# A nanobody against D-alanyl carrier protein

The target is the D-alanyl carrier protein of Dellaglioa algida.

Target sequence: MNTKDKVLEILENTTDSAEVRNNLDINIFDEGLLDSMGSIQLILELQNELGIDIPISEFERSEWATPNLIIAKVESMI

Starting nanobody, numbered sequentially along the chain: QVQLQESGGGLVQPGGSLRLSCAASGSTFRILAMGWYRQAPGKQREQVATITSGGITFYADSVKGRFTISRDNAKNTVYLQMNSLKPEDTAVYYCNAVYQPNDNGLDDSWGQGTQVTVSS

The predicted pose of the binder on its target:
């Protein structure tokens, strides 16, 4: 099991961009790779695939802005 | 801001069916997604099914093929058709609606919960 690889797969699919695998510090919101609907899809996919509960009311773009930040956040919830 | 009213829970035998409804009201915010989560005693709350305003659906693996989420835009209502119910589906089911209240965040509202009990 590899949480990092699952998060990156989900990110690539929801952003439709390989850049999230090539640059783990890319800001996905500043670069326009994800919007509000995409953020909802990301959270739902993470919850479903990893079996975790992600409080939507605690979602903030600054805390979810890069693949590395998202990986760290998800790993803290497992 | 967004208010949610659930209905349709109850007691049913294994193999039975129930249909949950959730109506949204009370806010001018655009609802981006609505869905259902469930929580059994002693367990974490888990996603059951969600439908986006664009009609894309998400299902937990444990319910795929048995549950169907749908929406009625005219009534601002989401439905969860639950077929082939099992004892492990016993939980309080919560409606959830996701909206964007301002510029940079997401927020959600929750219903009060409706009990679904699957027992012989």
């Amino acid at each position: 099991m590899n949480t990092k690889d699952k998060v990156l797969e989900i990110l690539e699919n929801t952003t439709d961009s390989a850049e999230v695998r090539n640059n783990l510090d890319i800001n996905i919101f500043d670069e326009g790779l994800l919007d509000s609907m995409g953020s909802i899809q990301l959270i739902l996919e993470l919850q479903n695939e990893l079996g975790i509960d992600i409080p939507i009311s605690e979602f903030e773009r600054s805390e979810w802005a890069t693949p590395n930040l998202i990986i760290a956040k998800v790993e803290s919830m497992i | 801001q967004v208010q949610l009213q659930e209905s349709g829970g109850g007691l049913v035998q294994p193999g039975g069916s129930l249909r949950l409804s959730c109506a949204a009201s009370g806010s001018t915010f655009r609802i981006l997604a609505m869905g259902w989560y469930r929580q059994a005693p002693g367990k974490q709350r888990e996603q059951v099914a969600t439908i986006t305003s664009g009609g894309i659906t998400f299902y937990a693996d444990s319910v795929k093929g048995r549950f169907t989420i749908s929406r009625d835009n005219a009534k601002n209502t989401v439905y969860l058709q639950m077929n082939s119910l099992k004892p492990e589906d016993t939980a309080v089911y919560y409606c959830n609606a996701v909206y964007q209240p301002n510029d940079n965040g997401l927020d959600d509202s929750w219903g009060q919960g409706t009990q679904v009990t699957v027992s012989s």

All structures and effects described here are computed, not measured, and may not reflect real binding.

## The binder's loops near target S36, I40 and L44

In silico, Q100K with N104D should leave affinity about where it is. In the binder's CDR3, Q100 hydrogen bonds to target S36, and lysine, also a long donor, keeps that bond. N104 only grazes target R61, and aspartate makes no lasting contact despite its complementary charge. Binder L106 loses contact with target F59. The starting design remains the parent sequence, the one on which the next variant is built.

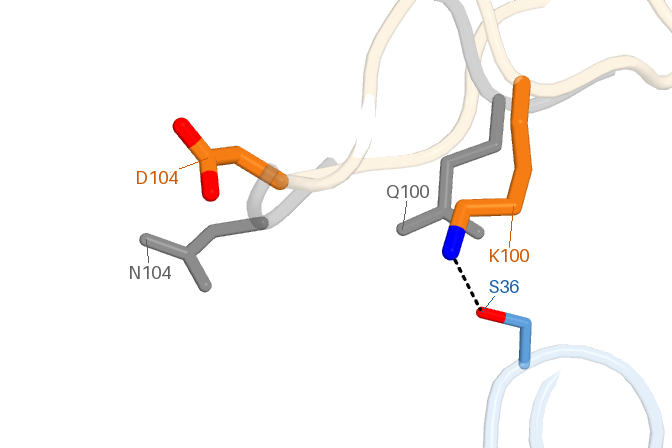
Q100K and N104D near target S36, with old side chains in gray, new ones in orange and target residues in blue. Each close-up shows one of several predicted models, with close polar atoms joined by dashes; the text counts only contacts that most of the models share.

T50D, in CDR2, yields a predicted binder roughly equivalent to the parent sequence. Threonine rests against target L44, and so does aspartate. A carboxylate is an unlikely partner for leucine, but its similar size may make it tolerable. The mutation is not kept.

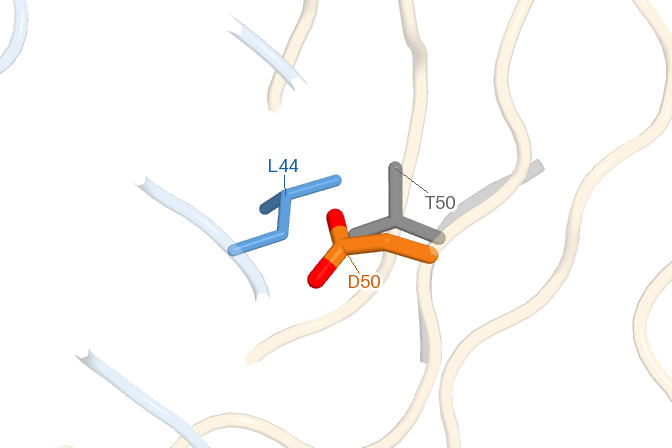
T50D beside target L44.

The predicted affinity conferred by Q100H with L106S trails far behind that of the parent sequence. Q100 bonds to target S36 and L106 covers target I40 and F59, whereas the variant cannot be placed reliably on the target. Trading leucine for a small polar serine plausibly removes hydrophobic support, though histidine may share the blame.

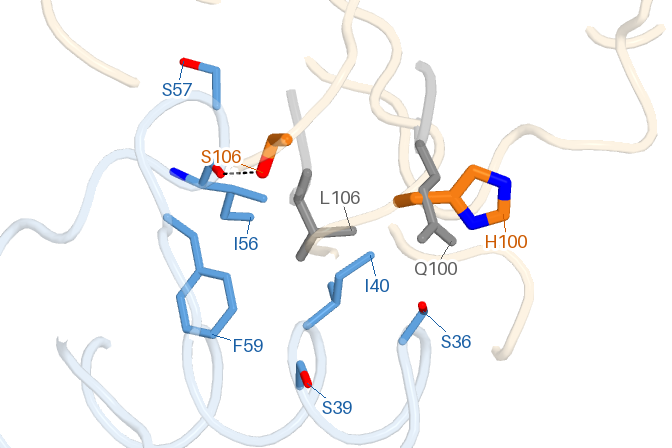
L106S and Q100H with target S36, I40, I56 and F59.

In the model, L32Y should lower affinity sharply. This CDR1 leucine lies against target M37 and I40, and with tyrosine no dependable binding arrangement emerges. The larger, rigid ring may not fit where leucine does. The parent sequence is unchanged.

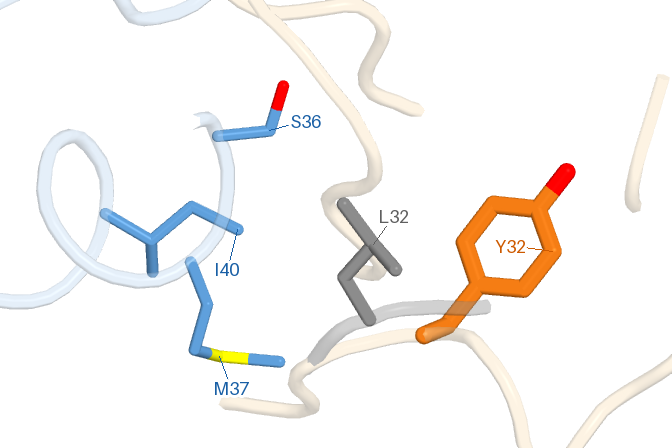
L32Y, laid onto the earlier design's pose, with target S36, M37 and I40.

## CDR3 and the target stretch from I56 to R61

D103P with G105R yields a much tighter predicted binder. D103 has no consistent partner, while P103 forms a backbone hydrogen bond to target R61. G105 merely brushes target F59, while R105 bonds to the backbone of target S57 and lies along target E60. Binder A33 also gains contact with target I40, and binder Q47 with target L44.

Proline may stiffen the loop, and arginine brings reach and positive charge to an acidic region, but their contributions cannot be separated. Both mutations enter the parent sequence.

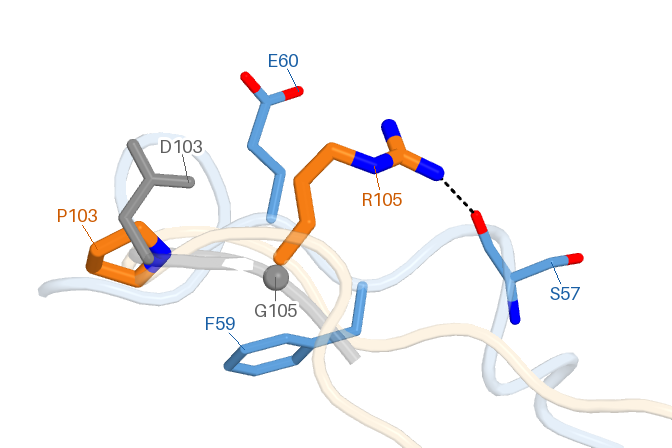
G105R and D103P with target S57, F59 and E60.

The modelled affinity conferred by L106W falls far short of the new parent sequence's. Leucine sits against target F59, whereas tryptophan spreads over target S36, S39, I40, I43, I56 and F59 and hydrogen bonds to S36. However, the salt bridge from binder R45 to target D53 disappears, as do the new contacts of binder A33 and Q47. The bulky ring may displace the rest of the binder, so look beyond the mutated residue when judging a variant.

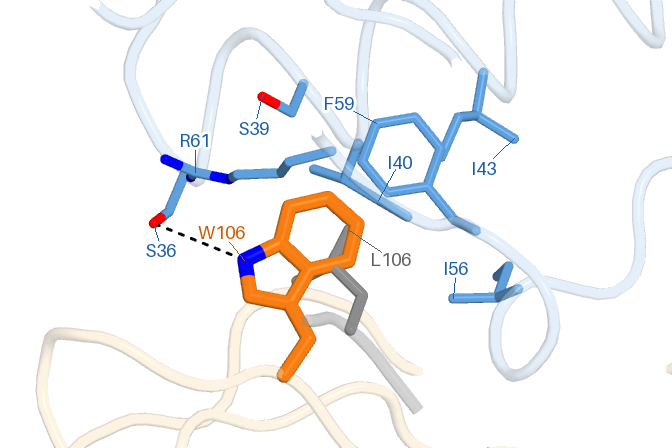
L106W among target S36, S39, I40, I43, I56 and F59.

In silico, D107E should lower affinity. Aspartate lies against target S57, but glutamate only skims target I56, and binder R105 loses its bond to the target S57 backbone. With charge unchanged, the extra length is the likely problem.

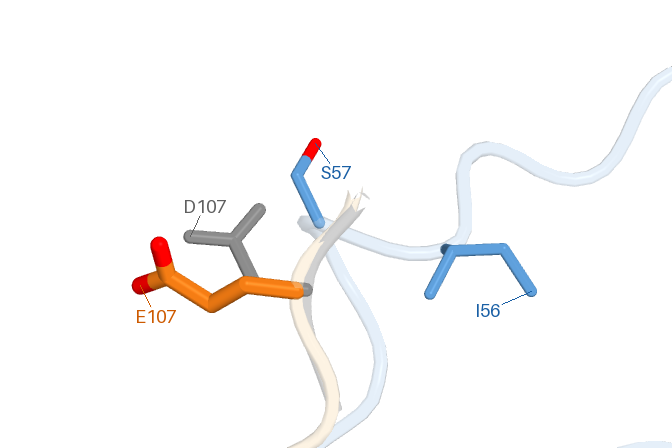
D107E beside target I56 and S57.

L106I yields a much looser predicted binder. Leucine's contact with target F59 gives way to a complex the model cannot position with confidence. Isoleucine is equally large and hydrophobic but branches closer to the backbone, which suggests that shape matters here. The parent sequence keeps both L106 and D107.

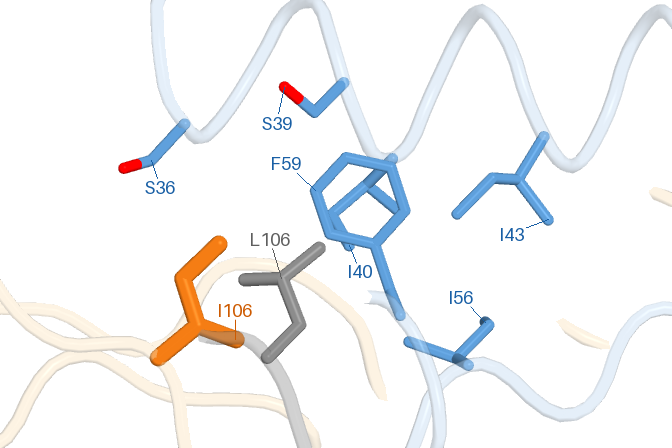
L106I among target S39, I40, I43, I56 and F59.

## CDR2, CDR1 and the target stretch from M37 to N48

The predicted affinity conferred by F58I exceeds that of the parent sequence. This CDR2 phenylalanine meets target Q41, L44 and E45, and isoleucine keeps Q41 and L44 while releasing E45. Binder Q47 gains a hydrogen bond to target N48, and binder L106 reaches target I56. A smaller hydrophobic side chain may let the binder settle closer to the helix. F58I is carried forward.

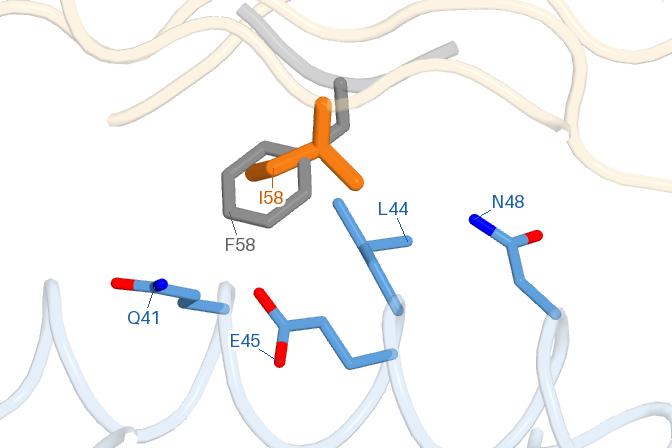
F58I with target Q41, L44, E45 and N48.

In the model, G54D should lower affinity considerably. Glycine and aspartate both lie at the fringe of target M37. Binder R105 gains a salt bridge to target E60, while binder L106 loses target I56. These shifts do not readily explain so large a drop, and the variant is set aside.

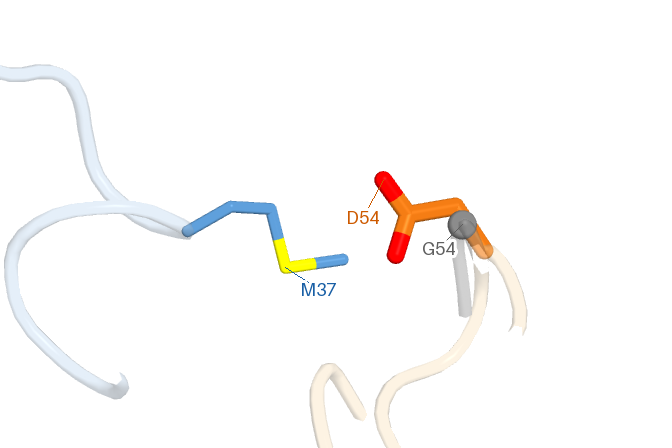
G54D near target M37.

L32Q with L106I yields a far weaker predicted binder. Q32 still meets target M37 and I40, and I106 adds target I40 to leucine's partners, I56 and F59. Binder P103 loses its bond to target R61, binder I58 moves from target Q41 to N48, and binder Q47 trades target N48 for the L44 backbone. A polar amide probably suits the hydrophobic patch poorly, but L106I alone was already damaging in an earlier parent sequence, so L32Q's share is unknown.

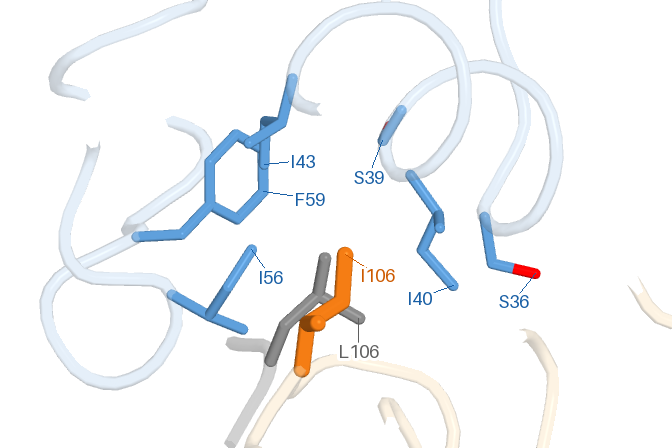
L106I with target I40, I43, I56 and F59.

The computed affinity conferred by R30I about equals that of the parent sequence. This CDR1 arginine has only a glancing contact with target M37, and isoleucine has no stable one. The position seems peripheral, and R30 stays.

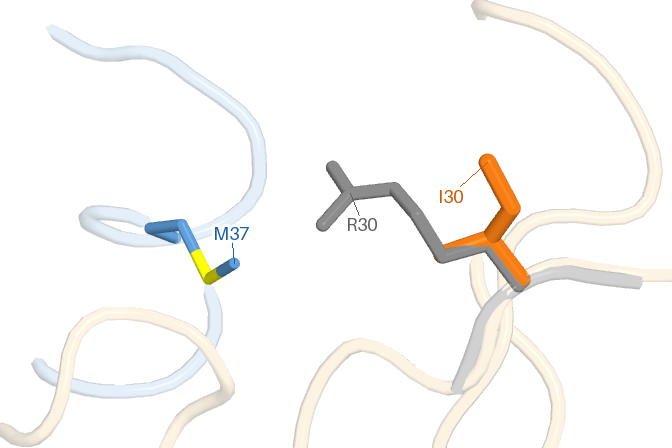
R30I near target M37.

In silico, T50S with I56A should lower affinity. Serine still meets target L44, while alanine gives up binder I56's faint contact with target Q41. Binder Q47 switches its bond from target N48 to target Q47, binder I58 slides from target Q41 to E45 and N48, and binder L106 loses target I56. Trimming these CDR2 side chains may loosen the fit, though neither is tested alone. Neither is kept.

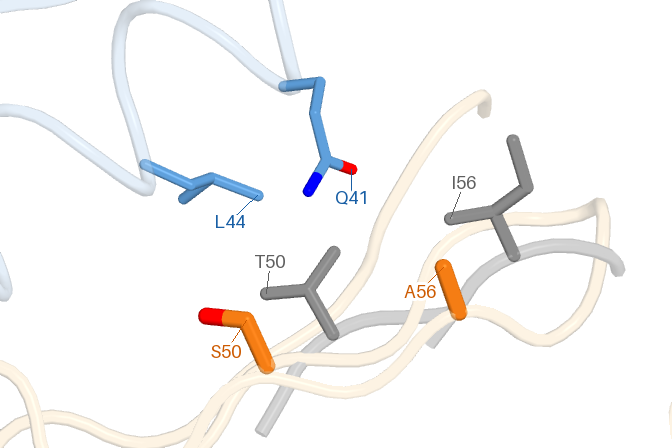
T50S and I56A with target Q41 and L44.

## CDR2 and CDR3 together

T50Y with N104W yields a much looser predicted binder. Tyrosine keeps threonine's contact with target L44, and tryptophan keeps N104's backbone-to-backbone hydrogen bond with target R61. Binder Q47 leaves target N48 for target Q47 and the L44 backbone. The rings add bulk without finding new partners, so crowding is possible, but the contacts do not identify a culprit.

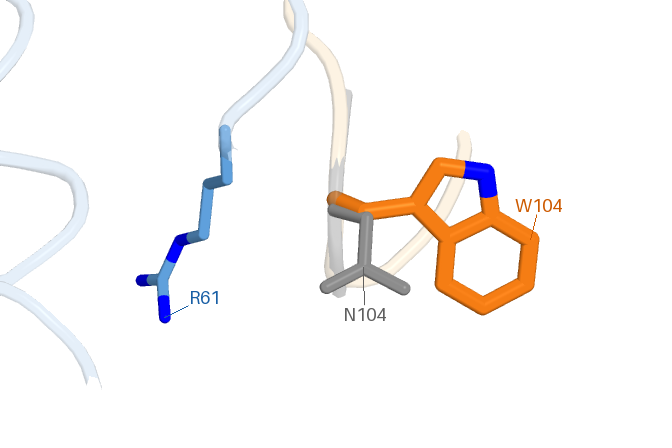
N104W beside target R61.

The predicted affinity conferred by Y59K with D108E is far below that of the parent sequence. Binder Y59 just reaches target N48, and K59 forms a backbone hydrogen bond to it. E108 keeps D108's contact with target I56 and adds a bond to its backbone. Binder Q47 again exchanges target N48 for the L44 backbone. The contacts leave this loss unexplained, and the parent sequence stands.

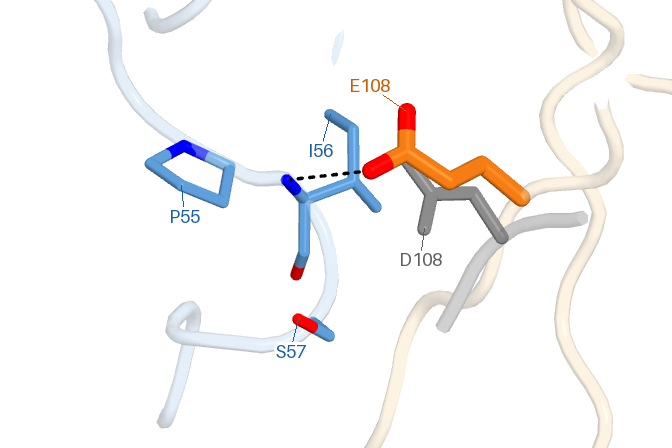
D108E with target P55, I56 and S57.

In the model, G54D with Q100P should raise affinity. D54 now rests against target M37, which glycine hardly reaches, and P100 replaces glutamine's hydrogen bond to target S36 with close packing. Binder L32 gains target S36, and binder N104 presses against target R61. Binder I58 shifts from target Q41 to N48, and binder Q47 loses its bond to target N48.

G54D alone is strongly unfavorable in this same parent sequence, so adding Q100P is what reverses the result, perhaps by shaping CDR3. Without a Q100P-only variant, we cannot tell whether D54 helps or is merely tolerated. Both mutations are kept.

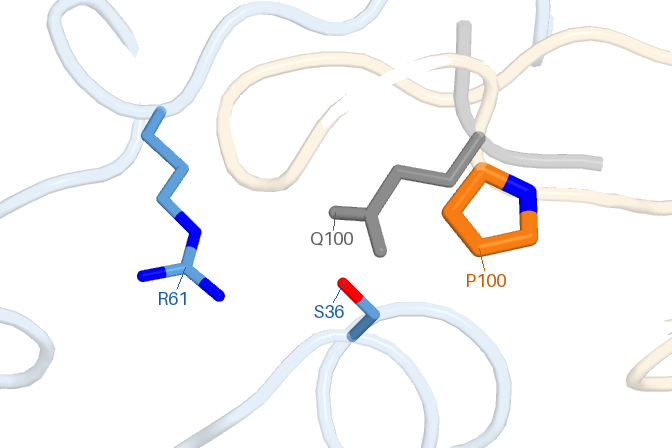
Q100P with target S36 and R61.

This last variant is the best overall, carrying G54D, F58I, Q100P, D103P and G105R. It has a confidently modelled interface and is predicted to bind far more tightly than the starting design.

Final sequence: QVQLQESGGGLVQPGGSLRLSCAASGSTFRILAMGWYRQAPGKQREQVATITSDGITIYADSVKGRFTISRDNAKNTVYLQMNSLKPEDTAVYYCNAVYPPNPNRLDDSWGQGTQVTVSS

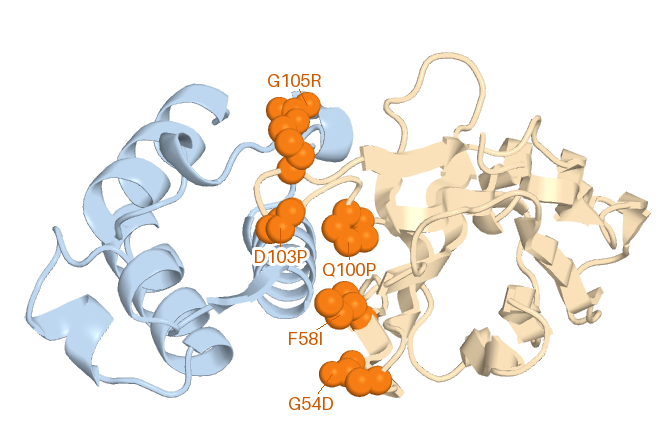
The final complex, with the target in pale blue, the binder in pale orange and side chains that differ from the start as orange spheres.

## What the target wants from a binder

The predictions favor well-fitted aliphatic side chains over the target's hydrophobic surface. Binder L32 covers target M37 and I40, binder V98 and L106 share target I40 and I56, and L106 also reaches target F59. Leucine is preferred at both 32 and 106 over every alternative tried. Against target L44, isoleucine beats phenylalanine at binder position 58, and threonine or aspartate serves at 50.

Around that core, the favored design retains the framework hydrogen bond from binder Y37 to target Q47 and the salt bridge from binder R45 to target D53. Its CDR3 follows target S57 to R61, using the backbones of P103 and N104 and an arginine at 105 to meet target E60. The short aspartate is preferred at binder position 107, and proline at 100, paired with D54, suits target S36.

The predictions argue against aromatic bulk at binder positions 32 and 106, isoleucine at 106, glutamate at 107, and D54 without P100. Extra contacts at a mutated residue are no guarantee of improvement, because the whole interface has to fit at once.